User: The target is a thioredoxin family protein from Bacillales: MNEWTKEQFLKRLEKGDSGTLYLYTPLCGTCKVAGKMVEVLHEMFPKLSMGKADVNYLPDLAGKFQIESVPCLLLFKNGEVIEKIYAFYSVPFLYEKLTSL

The starting binder is a nanobody, numbered sequentially rather than by an antibody scheme: QVQLVESGGGLVQPGGSLRLSCAASGFTFSKYIMNWVRQPPGKGLEWVSGIAVDEVIAVYADSVEGRFTIIRDNDKKMVYLQMTSLKTEDTAVYYCAKDAGVKLGSWRFYFDHEGQGTQVTVSS

Predicted starting complex, target first:
Amino acid sequence: MNEWTKEQFLKRLEKGDSGTLYLYTPLCGTCKVAGKMVEVLHEMFPKLSMGKADVNYLPDLAGKFQIESVPCLLLFKNGEVIEKIYAFYSVPFLYEKLTSL
Amino acid sequence: QVQLVESGGGLVQPGGSLRLSCAASGFTFSKYIMNWVRQPPGKGLEWVSGIAVDEVIAVYADSVEGRFTIIRDNDKKMVYLQMTSLKTEDTAVYYCAKDAGVKLGSWRFYFDHEGQGTQVTVSS
Repeated sequence: MNEWTKEQFLKRLEKGDSGTLYLYTPLCGTCKVAGKMVEVLHEMFPKLSMGKADVNYLPDLAGKFQIESVPCLLLFKNGEVIEKIYAFYSVPFLYEKLTSL
Repeated sequence: QVQLVESGGGLVQPGGSLRLSCAASGFTFSKYIMNWVRQPPGKGLEWVSGIAVDEVIAVYADSVEGRFTIIRDNDKKMVYLQMTSLKTEDTAVYYCAKDAGVKLGSWRFYFDHEGQGTQVTVSS
């Protein structure tokens, strides 16, 4: 799953894309588990725009979307952020969230 | 009420093995990533390992990879940490944790309920 800059993420929203942005920090151990769950989903949804970003490099986005903690999965549909997920639960749970995109 | 009860710690020599256990209650155990974290003497908490609900995705800190194995049993609501090839650097109080992350305002590990922990001492 590709690392996105702020500009790359915003460009995908401008294009009207649907997908996810996975927010993490290297200091976060649980982010390693959650990140692997999202990588599994990336293999299952080749048509979605799915990227990741270290939240330390995205302070403006963290403020704009009121990101409180990591790991966090942002869902966007047709160019709009529609959901923030902090409780990842399971791959089947996330799978169902992504099928609606 | 969420409860996590750790056990299985003790005194061992370098190169030894221990198996830690965590009994969970008060929440839907099968819905949460479960973690082991530890606090070495005079230091802050450090994340050791985590395991996803499906029992397949397990991740380890670099310092323990290859030596520790995290296992969960969703039916018994148990998490285990099988430790081998123990080093003096592994000396710590070990905690089981439900959901862990980093809050952006404080940049601290966030742990949602942890027990009293279990002491592991690795000493000659």

How does it sit?

Model: Binder I33, W47, A52, I57 and V59 cover the target's helical stretch from G29 to M37, while binder K31 and V53 meet target Y89. In the nanobody's long third loop, V102 and L104 form backbone hydrogen bonds with target V70 and E68. All structures and effects on binding here are computed estimates, not measurements. This design is our first reference, the best so far, on which a trial builds.

User: What does the trial K31→F + N35→T + G50→I + V53→L do?

Model: It is predicted to bind far worse. Binder N35 and G50 originally graze target T30 and V33, so isoleucine might crowd the helix. The variant cannot be placed reliably, however, and no single replacement can be blamed.

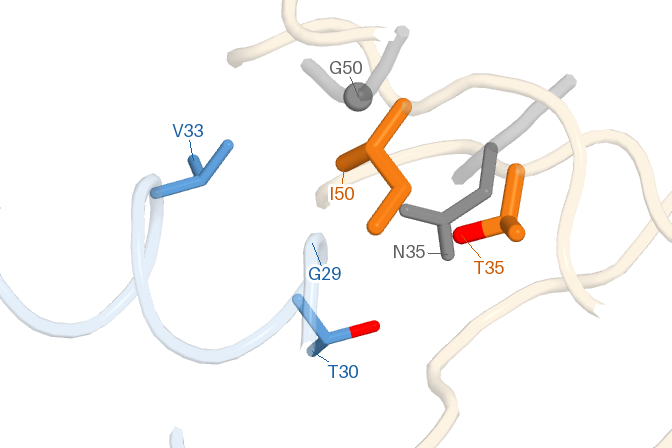
G50→I and N35→T near target G29, T30 and V33, with old side chains gray, new ones orange and target residues blue. Each close-up shows one of several predicted models, with close polar atoms joined by dashes; a bond that most other predictions lack is treated as absent in the text.

User: And V102→Y?

Model: The predicted effect is neutral. Tyrosine keeps the contact with target T25 and the backbone bond to V70, while trading packing against C28 for V70, apparently an even exchange.

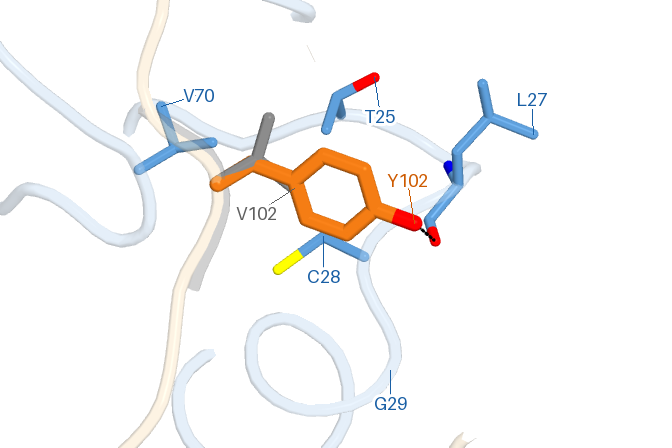
V102→Y beside target T25, C28 and V70.

User: What about V102→H + L104→F?

Model: Predicted binding is essentially unchanged. Both positions lose their backbone bonds, and phenylalanine only brushes target E68, where leucine nestled among V55 and I67 to S69. New contacts from binder W107 to target S69 and V70 may compensate.

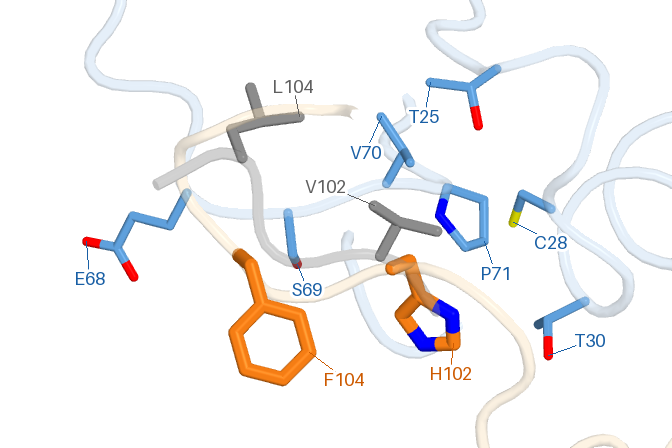
V102→H and L104→F near target C28, E68 and V70.

User: How does I33→P + A100→V + L104→Y + F109→V fare?

Model: It is predicted to diminish binding. Binder position 33 leaves target T30 and V33 for Y89, and position 109 loses target L27 and C28. Uncovering this patch plausibly outweighs the new packing of binder V100 on target T30 and binder Y104 on target A62.

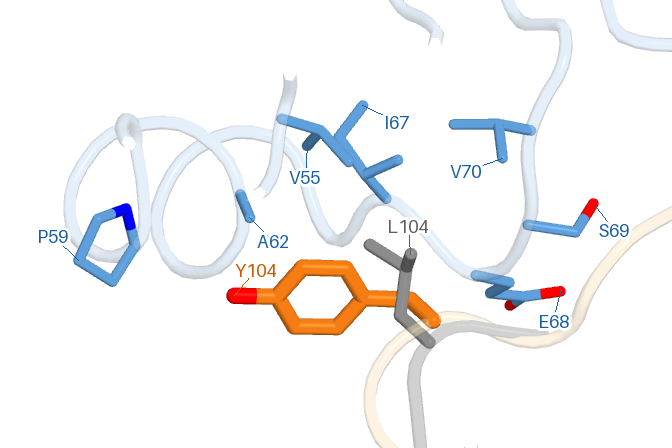
L104→Y among target V55, A62 and E68.

User: What about A52→M alone?

Model: The predicted effect is strongly negative. Alanine rests against target M37, whereas methionine yields no dependable binding arrangement. There is probably too little room beside the helix for a long side chain.

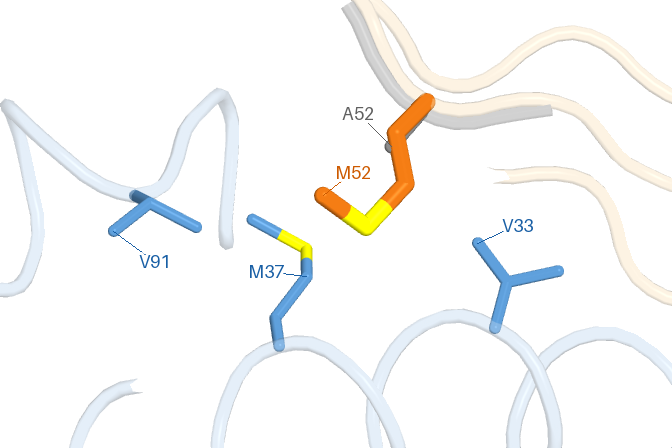
A52→M near target V33, M37 and V91.

User: And V59→W + A100→Y + G101→K + V102→H?

Model: This variant is predicted to bind far worse. The original residues lie close to the target's helix and V70 loop, and every replacement adds bulk. Crowding is plausible, but the new placement is too uncertain to show it.

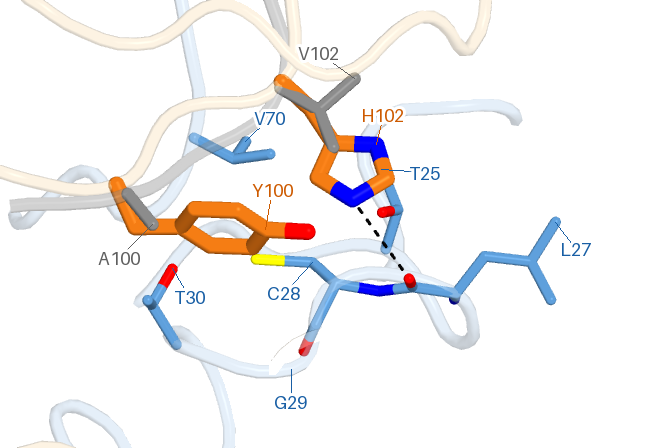
V102→H and A100→Y near target C28, T30 and V70.

User: What does V59→E do?

Model: It is predicted to boost binding and becomes the reference. Glutamate keeps valine's contacts with target K32, V33 and K36 and adds a salt bridge to K36, although binder F109 loses its packing. A longer, polar side chain seems to suit this lysine-flanked spot.

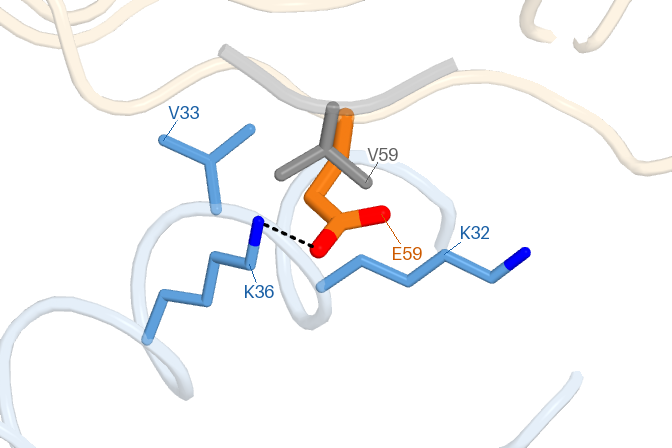
V59→E beside target K32, V33 and K36.

User: What about A100→G + V102→Y + G105→E?

Model: The predicted effect is positive, and all three carry forward. Glycine retains the backbone bond to target T30, tyrosine adds packing on V70 while giving up L27, and glutamate skims E68. Binder F109 also regains target L27 and C28. Since V102→Y alone was neutral earlier, the gain may depend on its surroundings or on the other replacements.

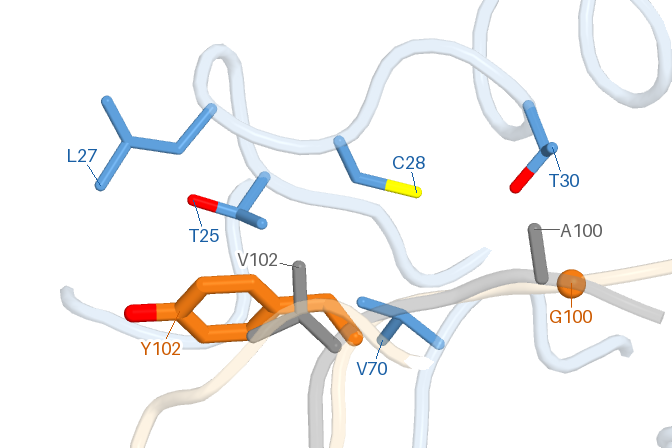
V102→Y and A100→G near target T25, C28, T30 and V70.

User: And E59→Q?

Model: It is predicted to bind about as well, so the reference keeps glutamate. Glutamine loses the salt bridge but still lies against target K32, V33 and K36. This suggests that length and polarity may explain glutamate's advantage over valine better than charge alone.

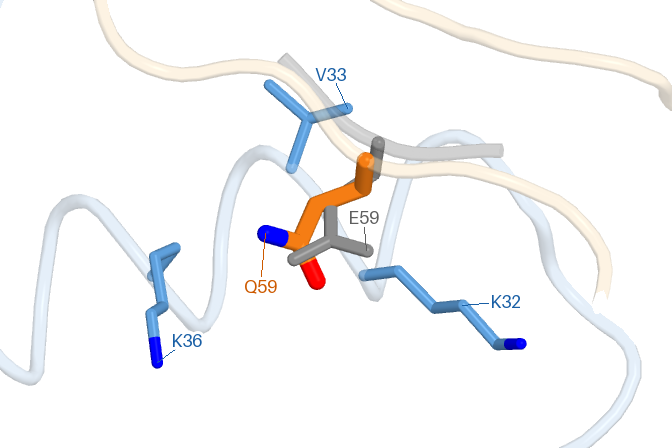
E59→Q beside target K32, V33 and K36.

User: How about K31→H + G101→M + E105→D?

Model: The predicted effect is neutral, and none is kept. Histidine preserves the contact with target Y89, and aspartate stays at the edge of E68. Methionine gains packing on target S69, perhaps offsetting the lost bond from binder G100 to target T30.

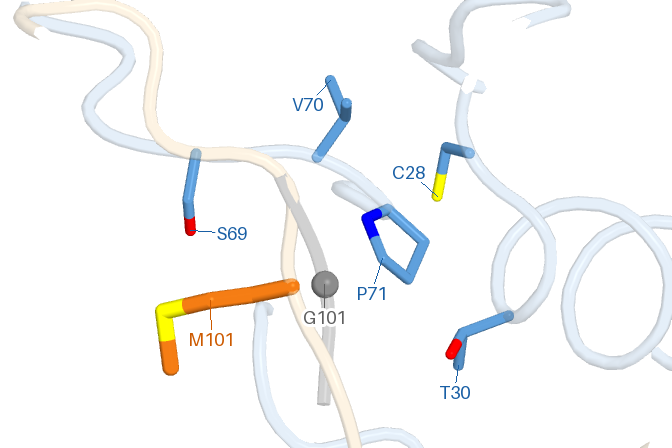
G101→M near target T30, S69 and V70.

User: What comes of E55→K + E59→V + G100→S + W107→Y?

Model: The combination is predicted to bind worse. Valine gives up the salt bridge to target K36, and tyrosine loses tryptophan's contact with N56, though serine adds a hydrogen bond to T30. Binder A58 and Y60 also lose backbone bonds to the target's lysines. Undoing V59→E probably contributes, but this trial does not isolate it.

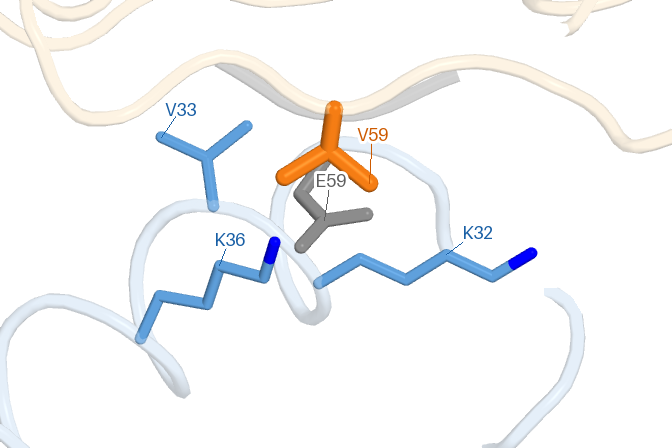
E59→V beside target K32, V33 and K36.

User: And K31→L + A58→S + G100→Y?

Model: The predicted effect is negative. The replaced positions keep their contacts with target Y89, K36 and T30, and tyrosine adds packing on T30, while binder V53 loses target Y89. These contacts do not clearly explain the decline.

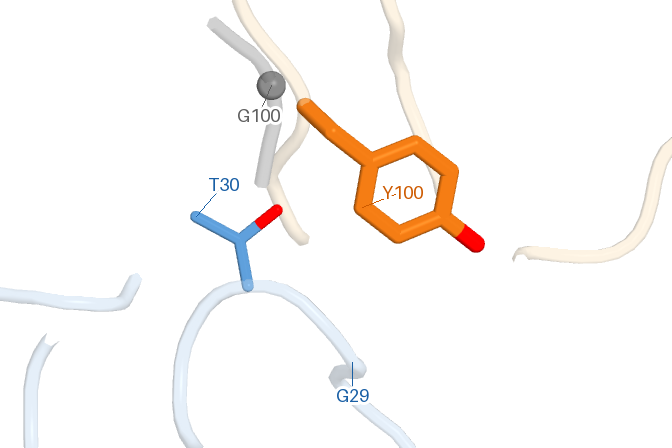
G100→Y beside target G29 and T30.

User: What does Y102→G do?

Model: It is predicted to diminish binding sharply. Tyrosine lies against target T25, C28 and V70 and bonds to the V70 backbone, whereas glycine merely grazes S69 and V70. Removing the side chain probably both empties this site and loosens the binder's loop.

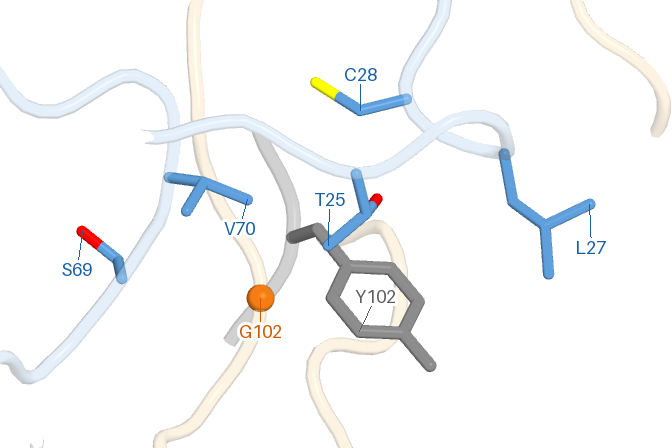
Y102→G near target T25, C28, S69 and V70.

User: What about V53→P + G101→A?

Model: The pair is predicted to bind better and becomes the reference. Proline keeps valine's contacts with target Y89 and S90, and alanine, like glycine, touches the target only lightly. Binder I33 gains target T30 and M37, while binder G100 loses its bond to T30. Both replacements restrict the backbone, so they may steady the loops.

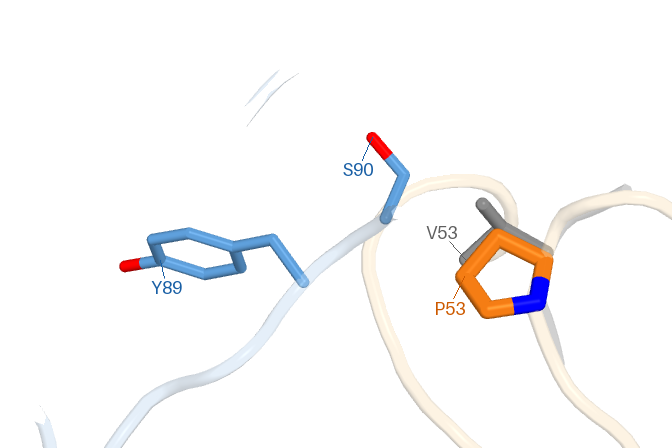
V53→P beside target Y89 and S90.

User: And K31→R + E55→P + W107→F + F109→Y?

Model: The predicted effect is positive, and all four join the reference. Tyrosine keeps the contact with target C28 and adds packing and hydrogen bonds at G29 and T30. Its hydroxyl plausibly suits the start of a helix, where backbone groups lack partners. Arginine stays on target Y89, phenylalanine eases away from N56, and proline makes no lasting contact. Tyrosine is the likeliest contributor, though it is not tested alone.

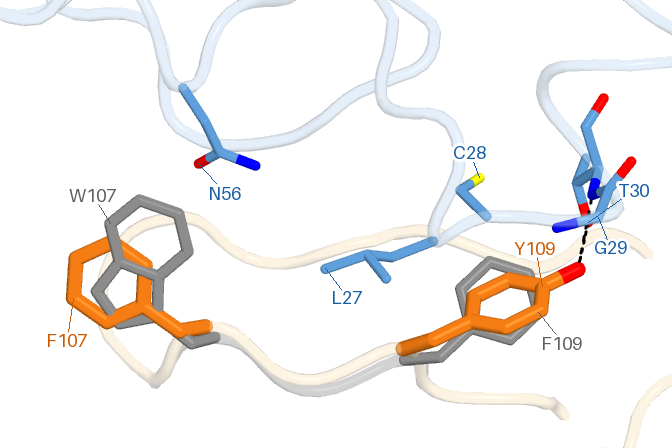
F109→Y and W107→F near target C28, G29, T30 and N56.

User: How does D54→R + Y109→F fare?

Model: It is predicted to bind worse. Without the hydroxyl, position 109 keeps only target C28 and loses its bonds to G29 and T30. That supports a role for tyrosine, but arginine also shifts position 54's packing from target V91 to P92 and may share the blame.

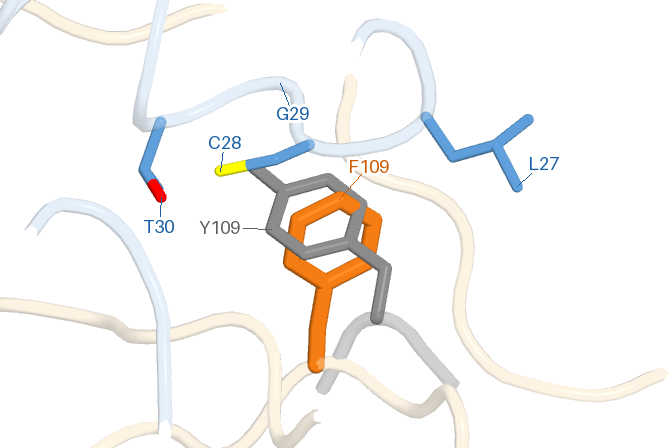
Y109→F beside target C28, G29 and T30.

User: What about A52→W + G100→H?

Model: The predicted effect is strongly negative. Tryptophan spreads from target M37 to V33, K36, V40 and V91, and histidine presses on T30 and P71, which glycine only brushed. Meanwhile binder I33 and I57 lose helix contacts, suggesting that the added bulk disturbs the existing fit.

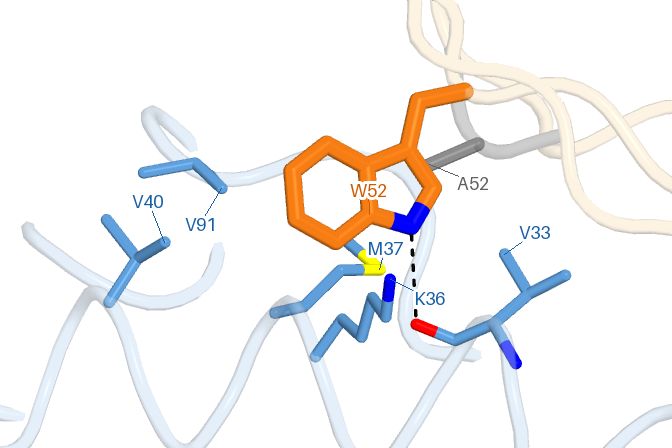
A52→W among target V33, K36, M37, V40 and V91.

User: And V56→T + E59→V + Y102→G?

Model: This trial is predicted to diminish binding greatly. The salt bridge to target K36 disappears, and position 102 loses its hold on T25, L27, C28 and V70. Binder position 56 has no stable contact either way. Given its earlier effect alone, Y102→G is probably the main cause.

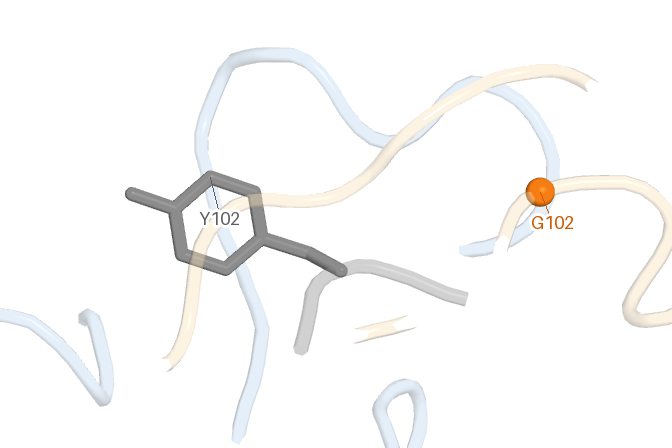
Y102→G with the old binder laid onto the new pose and no target residue close enough to draw.

User: What does E59→V + A101→G + Y102→G + E105→R do?

Model: It is predicted to bind far worse. The salt bridge and tyrosine packing vanish again, and binder positions 101 and 105 lose their light contacts. Binder G102 finds a backbone bond to target S69, but three consecutive glycines probably leave the loop too flexible.

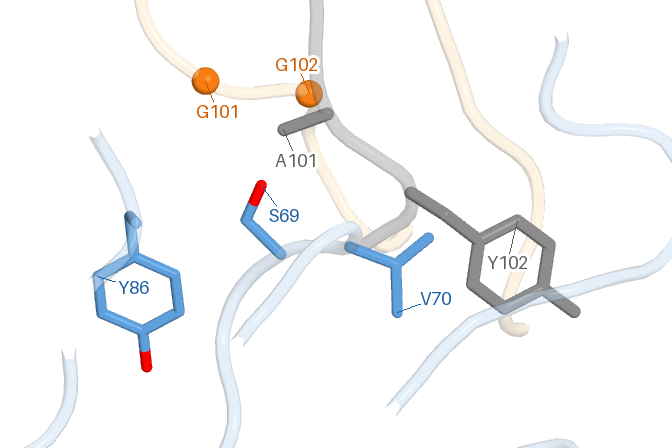
Y102→G and A101→G near target S69, V70 and Y86, with the old binder laid onto the new pose.

User: Which design is best overall?

Model: The one carrying K31→R + V53→P + E55→P + V59→E + A100→G + G101→A + V102→Y + G105→E + W107→F + F109→Y. It is predicted to bind far better than the start, with a confidently modelled interface.

Its sequence is: QVQLVESGGGLVQPGGSLRLSCAASGFTFSRYIMNWVRQPPGKGLEWVSGIAPDPVIAEYADSVEGRFTIIRDNDKKMVYLQMTSLKTEDTAVYYCAKDGAYKLESFRYYFDHEGQGTQVTVSS

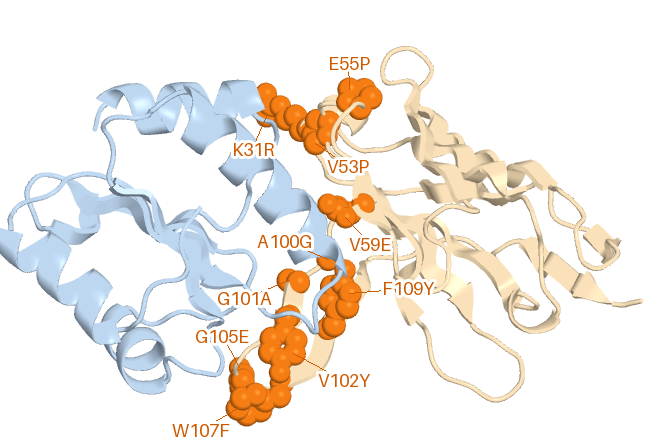
The whole final complex, with the target pale blue, the binder pale orange and side chains that differ from the start as orange spheres.

User: So what does this target want from a binder?

Model: The predictions favor a substantial side chain at binder position 102, against target T25, C28 and V70. Tyrosine serves, and valine and histidine look comparable. They favor glutamate or glutamine at binder 59, between target K32 and K36, and probably tyrosine at binder 109, bonding to target G29 and T30.

Around these, binder I33, W47 and I57 cover the target's helix, binder R31, P53 and D54 meet target Y89 to V91, and binder L104 pairs with the backbone of target E68.

The predictions also favor small residues in the tight spots: alanine at binder 52 and, judging only from combined replacements, glycine or alanine at 100. They argue against bulk at those positions, a return to valine at 59, and glycine at 102.